The target is the energy transducer TonB from Stenotrophomonas.

Target sequence: MSAAERRVYLLQEQAHAIALATEGQSPDARLAETYASVDAASQHLYPVQLDDRRRPERGDGTAIIFVRVDEHGNHDGAELVRGSGSAALDEAAVQATTRWRYTAASRDGVPVPGIVRIMVSLDEL

Starting minibinder sequence: GIRILVEGEGNFKWSLQMLFKVKKEDAEIIILAIIEYALEILKNNPEIEGALVEIEIFESVDPDKYYIFAKIVLERKNQ

Structure prediction before any mutation:
Amino acid sequence: MSAAERRVYLLQEQAHAIALATEGQSPDARLAETYASVDAASQHLYPVQLDDRRRPERGDGTAIIFVRVDEHGNHDGAELVRGSGSAALDEAAVQATTRWRYTAASRDGVPVPGIVRIMVSLDEL
Amino acid sequence: GIRILVEGEGNFKWSLQMLFKVKKEDAEIIILAIIEYALEILKNNPEIEGALVEIEIFESVDPDKYYIFAKIVLERKNQ
Repeated sequence: MSAAERRVYLLQEQAHAIALATEGQSPDARLAETYASVDAASQHLYPVQLDDRRRPERGDGTAIIFVRVDEHGNHDGAELVRGSGSAALDEAAVQATTRWRYTAASRDGVPVPGIVRIMVSLDEL
Repeated sequence: GIRILVEGEGNFKWSLQMLFKVKKEDAEIIILAIIEYALEILKNNPEIEGALVEIEIFESVDPDKYYIFAKIVLERKNQ
């Protein structure tokens, strides 16, 4: 296989990988002018609850969670992409995201799926 | 106290967000595909003057996988 043929093959694999990751949606179908967001009032109603707030021996005490928000504003899964160093905090944070209310991303006034980054930290103690 | 910081606010710009959980061996292909995707957007949309591609890579609890978060922020030409 020539170098040119290999490059064409790799570009085709790239397109296939994106299609799988976006579930076949075109780029324009996922463009947003307004990001998805979380309702702060719902976060206050359902706070992250943790009895043991000692800073962990490892990690920086901050968890990073990506929450998928569908076009209806529903929680469509959470991924803990970085642990805080405290399994208890991580579990409490992920659980809290399932109880919050979200607003879908939008494009031209039409709701679309989006992702919200949630950072939960012990640093405020 | 527990501090909660939410990011996702934005106006005036078009953005595309993607989150992948992939085998570490596939990460390079996925990253290249994201970049080519941004370039295809620019090629096909002359009203867009530029794109910022942000890529963050996280270790997962699965030792053979990464999380890859990508955000493509598109700058529109004014008028």

Every structure and binding outcome here comes from prediction, and none has been measured.

## Variant 1: Y67H

Q: Determine whether predicted binding rises after the binder substitution Y67H.

A: No, it is predicted to stay flat. On the binder's fourth strand, Y67 hydrogen-bonds to target E79 and rests against E79 and V81. Histidine keeps only the V81 contact. New contacts from the binder's helix, including a salt bridge from E28 to target R7, may offset the loss. The starting design remains the current lead.

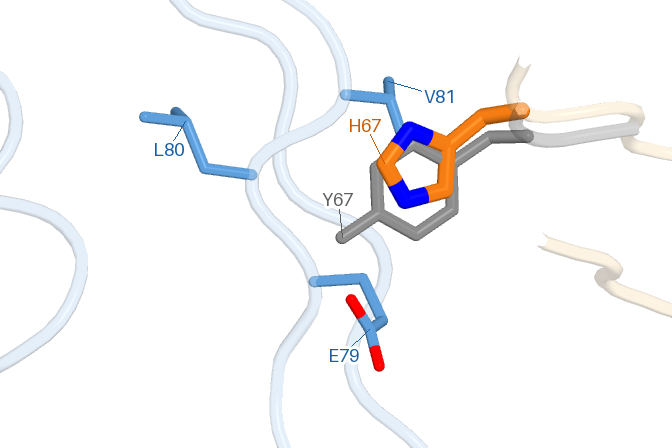
Y67H beside target E79, L80 and V81, with the old side chain gray, the new one orange and target residues blue. Here and below, any dashes link polar atoms that lie close in one sampled model; only those that persist from model to model count as bonds in the text.

## Variant 2: L32N

Q: Does modelled binding get worse or better with L32N?

A: Most likely neither, so leucine stays. L32, on the binder's helix, only grazes target Q14, and asparagine finds no lasting partner. The binder shifts, losing some first-strand contacts while its L19 reaches target V81. Position 32 appears to contribute little.

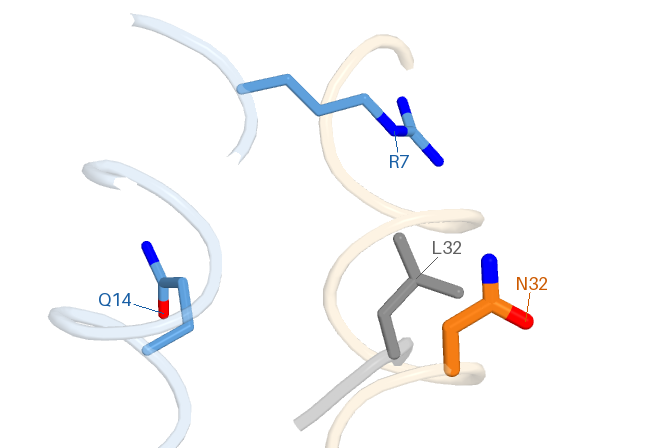
L32N near target R7 and Q14.

## Variant 3: Y37V

Q: What would you expect if Y37V were applied to the binder?

A: Expect weaker binding, likely. The binder's helical Y37 lies against target I18, and valine may be too short to cover that hydrophobic side chain. The variant cannot be placed reliably on the target, so this explanation is tentative. Tyrosine is retained.

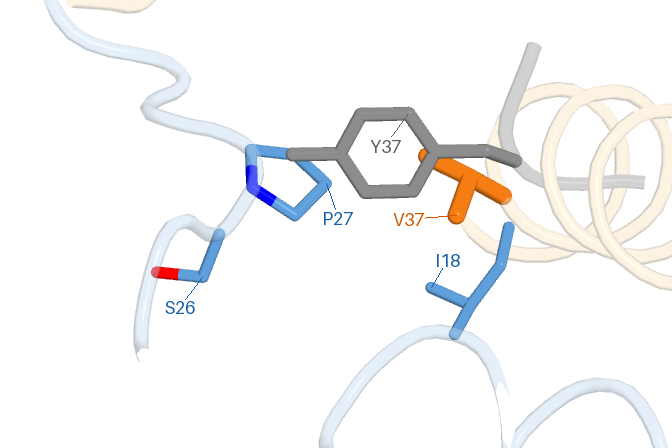
Y37V with target I18, S26 and P27.

## Variant 4: K71E

Q: Assuming the K71E variant were built, would it be expected to beat the current lead?

A: Most likely, yes, and by a large predicted margin. Lysine on the fourth strand hardly reaches target Y35, whereas glutamate lies against it and forms a hydrogen bond. The binder moves, bringing its I29 onto target L10 and giving up some first-strand contacts. The benefit could come from removing a positive charge more than from adding the bond. K71E is carried forward.

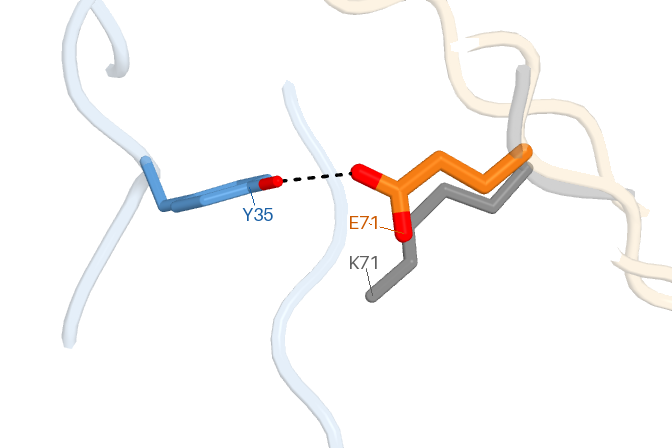
K71E next to target Y35.

## Variant 5: I29K

Q: Determine whether computed binding rises after I29K.

A: No, it is predicted to fall. I29 on the binder's helix makes a hydrophobic contact with target L10, while lysine holds no stable contact. The pose changes, and binder L16 parts from target R30. A charged, flexible side chain is probably a poor partner for leucine, and the current lead keeps I29.

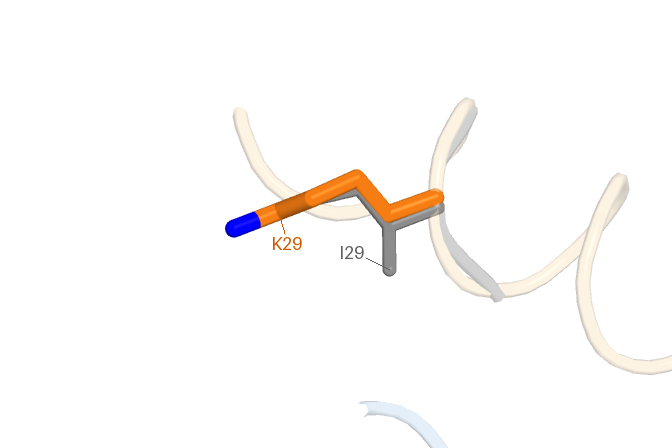
I29K with the old binder superimposed on the new pose and no target residue near enough to draw.

## Variant 6: Q17P

Q: Can you tell whether predicted binding gets worse or better with Q17P?

A: Worse, most likely, in the prediction. Q17, on the binder's second strand, touches target Y35 and I115 and hydrogen-bonds to the I115 backbone. Proline retains only the packing against I115. As the binder shifts, its L16 and E71 also lose their packing with target R30 and Y35, respectively. Proline cannot donate a hydrogen bond and tends to distort strands, either of which could matter. Glutamine stays.

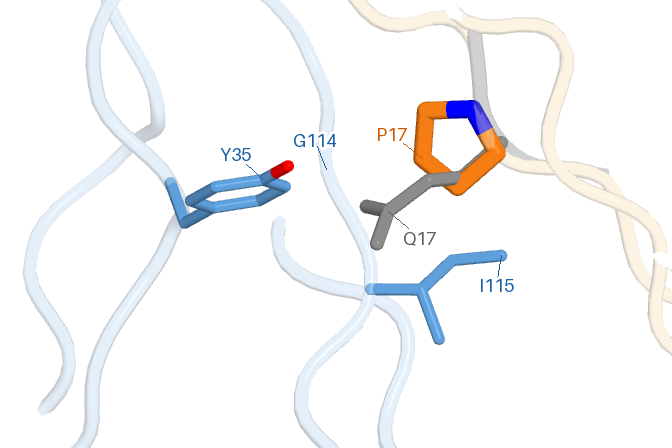
Q17P among target Y35, G114 and I115.

## Variant 7: S15V

Q: What would you expect from S15V?

A: Expect stronger binding, probably. Both residues at this second-strand position form a main-chain hydrogen bond with target A32 and sit against target Y35, so the contacts alone do not explain the gain. Valine favors strand geometry and may offer the aromatic ring a better nonpolar surface. S15V joins K71E in the current lead.

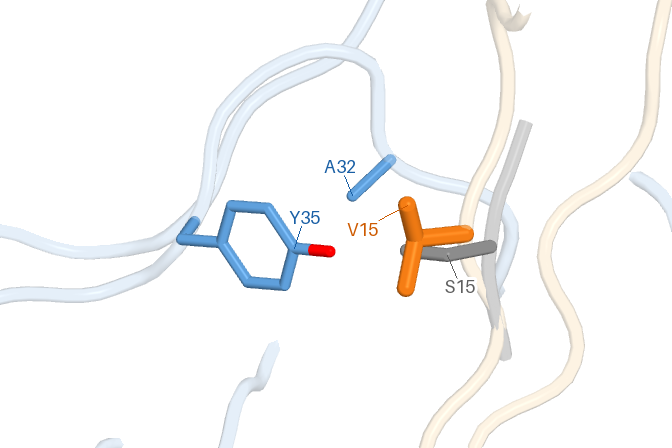
S15V beside target A32 and Y35.

## Variant 8: E56V

Q: If the E56V variant were built, would it be predicted to outdo the current lead?

A: Probably not; its computed binding falls far short. E56, on the binder's third strand, forms a salt bridge with target R117, which valine merely brushes. Elsewhere, binder F58 gains target I64 and binder L74 loses target L31. The missing charge pair is the likeliest cause, and glutamate is kept.

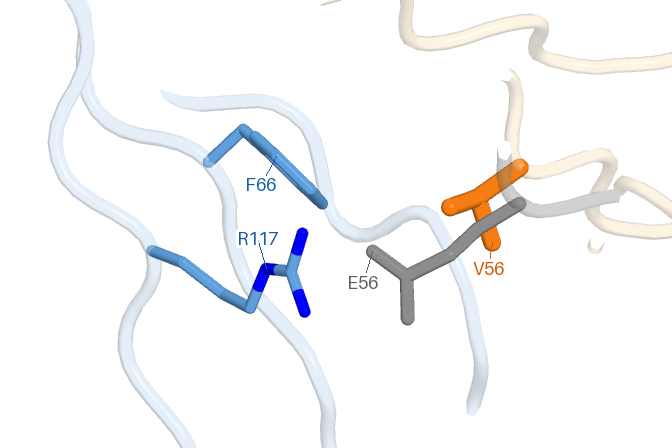
E56V with target F66 and R117.

## Variant 9: L19Q

Q: Determine whether modelled binding rises after L19Q.

A: No, it is predicted to fall sharply. L19 on the binder's second strand nestles against target F66, R68 and E79, and its backbone hydrogen-bonds to R68. The glutamine variant has no trustworthy pose, leaving its contacts unknown. A polar amide plausibly suits the ring of F66 and the neighboring aliphatic stems poorly. Leucine remains.

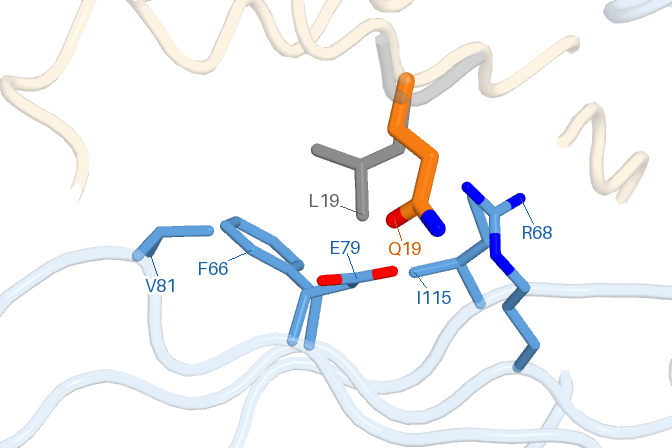
L19Q overlaid on the earlier design's pose, with target F66, R68, E79, V81 and I115.

## Variant 10: V15L

Q: Is binding predicted to get worse or better with V15L?

A: Most likely neither; the predictions are about level. Leucine preserves the main-chain bond to target A32 and the contact with target Y35, and adds packing against A32. Valine seems to supply enough hydrophobic surface already, and it stays in the current lead.

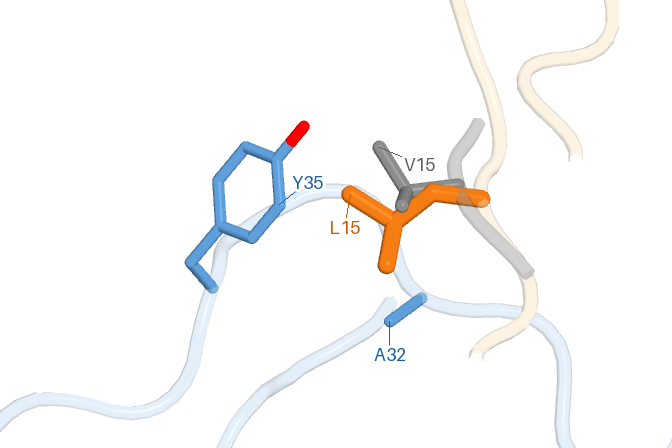
V15L next to target A32 and Y35.

## Variant 11: L16V

Q: What would you expect if the binder carried L16V?

A: Expect weaker binding, likely. L16 extends from the binder's second strand to target R30, whereas the shorter valine meets target L31 instead. The exchange suggests that leucine's reach and shape matter beyond its hydrophobicity. The substitution is set aside.

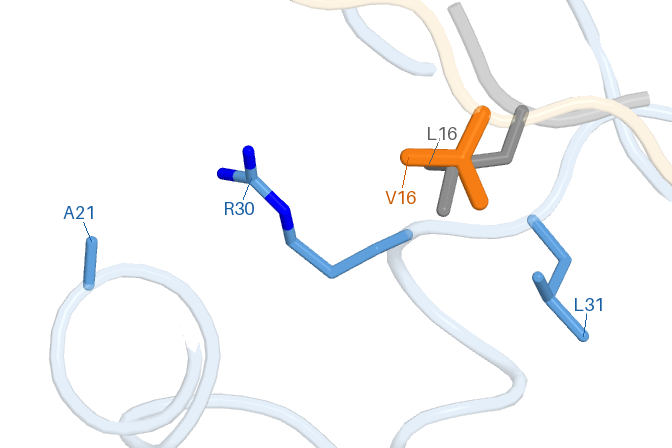
L16V near target A21, R30 and L31.

## Variant 12: E71R

Q: Assuming E71R were made, would its predicted binding beat the current lead's?

A: Probably not; it is expected to trail far behind. Arginine scarcely contacts target Y35, giving up glutamate's hydrogen bond and packing. The binder also moves, breaking the hydrogen bond from its W14 to target E33 and separating its L19 from target R68. Together with lysine's showing, this suggests that a long, positively charged side chain is unwelcome here. E71 is retained.

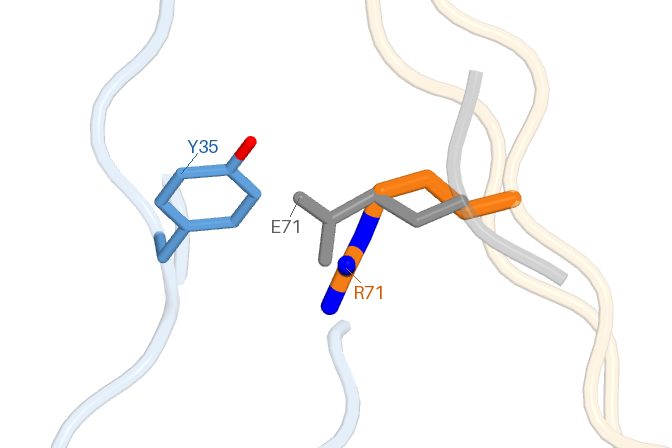
E71R beside target Y35.

## Variant 13: Q17R

Q: Determine whether predicted binding rises after Q17R.

A: No, computed binding drops steeply. Arginine keeps the packing and backbone hydrogen bond with target I115 and even adds contact with target Y35. However, the pose shifts, and packing is lost between binder L19 and target R68 and between binder F69 and target I115. Accommodating a larger, charged residue may displace its neighbors. The current lead keeps Q17.

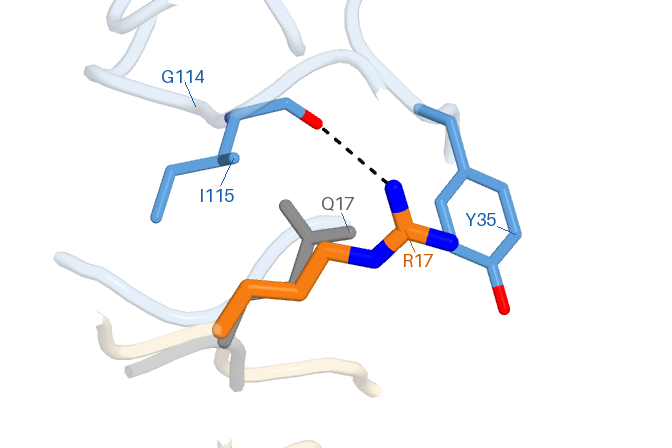
Q17R with target Y35, G114 and I115.

## Variant 14: L16F

Q: Can you tell whether modelled binding gets worse or better with L16F?

A: Worse, most likely, according to the prediction. Leucine leans on target R30, while phenylalanine spreads across target T22, P27, R30 and L31. These broader contacts do not account for the decline, though the rigid ring may fit awkwardly. Leucine stays, having outranked both a smaller and a larger replacement.

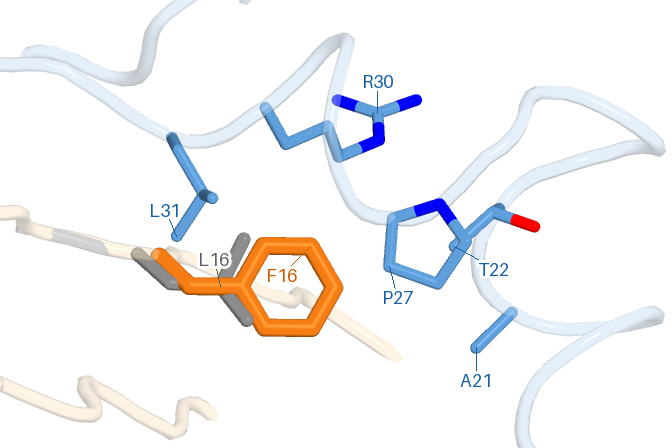
L16F among target A21, T22, P27, R30 and L31.

## Variant 15: K13H

Q: What would you expect if K13H were applied?

A: Expect roughly unchanged binding. At this second-strand position, lysine and histidine both just skim target A32 and E33, so there is probably little to gain or lose. The substitution is not carried forward.

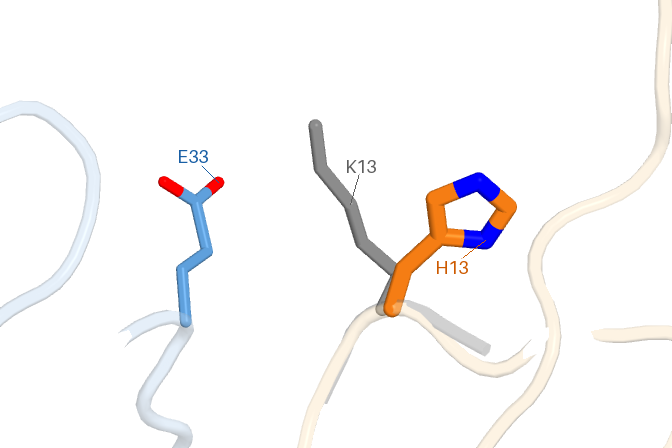
K13H near target E33.

## Variant 16: E71L

Q: If the E71L variant were built, would it be expected to surpass the current lead?

A: Probably not; they are predicted to be about even. The pose shifts, and leucine makes only glancing contact with target Y35, with no hydrogen bond. That bond therefore looks dispensable. Since glutamate and leucine fare similarly while lysine and arginine fare poorly, avoiding positive charge is the simplest interpretation. E71 stays.

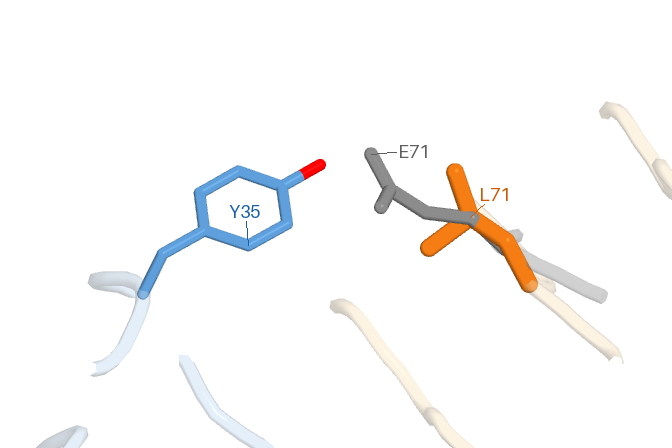
E71L next to target Y35.

## Variant 17: V73F

Q: Determine whether computed binding rises after V73F.

A: Yes, it is predicted to rise. Neither residue at this fourth-strand position does more than graze target Y35, so the effect may be indirect. Binder V15, Q17 and L19 gain packing against target A32, Y35 and V81, respectively, while binder E71 loses its packing against Y35. The larger ring may help seat the second strand. V73F enters the current lead.

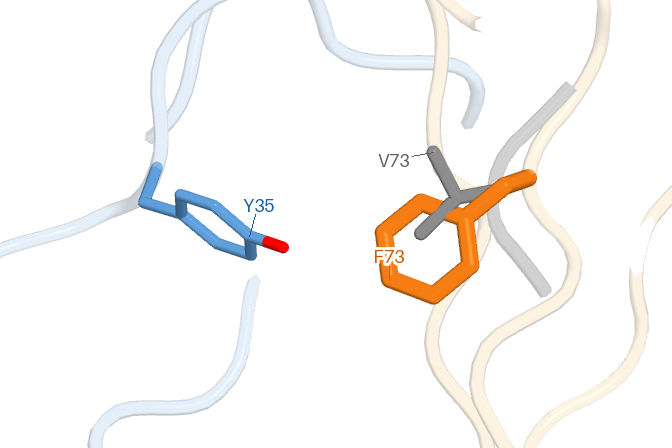
V73F beside target Y35.

## The resulting design

The best design combines K71E, S15V and V73F. It is predicted to bind far better than the start, and its interface is modelled with confidence.

Final sequence: GIRILVEGEGNFKWVLQMLFKVKKEDAEIIILAIIEYALEILKNNPEIEGALVEIEIFESVDPDKYYIFAEIFLERKNQ

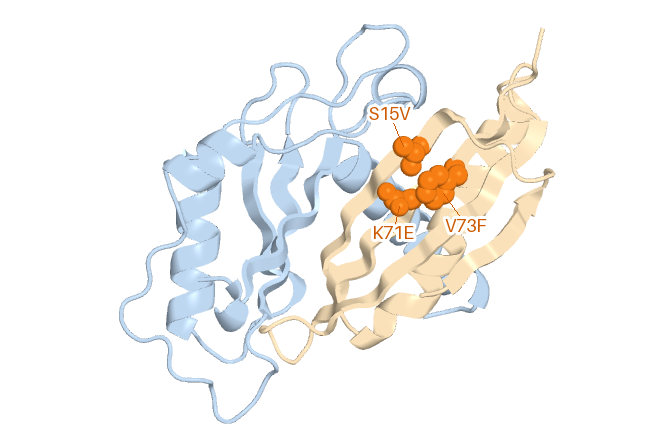
The whole complex, with the target pale blue, the binder pale orange and the side chains from S15V, K71E and V73F as orange spheres.

## What this target wants

The predictions favor an interface centered on the binder's second strand. Position 15 suits a nonpolar residue, valine or leucine, against target Y35. Position 16 prefers leucine near target R30, position 17 glutamine bonded to the backbone of target I115, and position 19 leucine against target F66.

Around that strand, they favor an acidic residue at binder position 56 opposite target R117, and helix residues I29 and Y37 covering target L10 and I18. Glutamate or leucine serves at binder position 71, and phenylalanine helps at 73, perhaps indirectly. Binder positions 13, 32 and 67 each tolerate the one replacement tried.

In the binder, the predictions weigh most heavily against positive charge at 71, arginine at 17, glutamine at 19 and loss of the salt bridge at 56. They also disfavor proline at 17, lysine at 29, valine at 37, and either valine or phenylalanine at 16.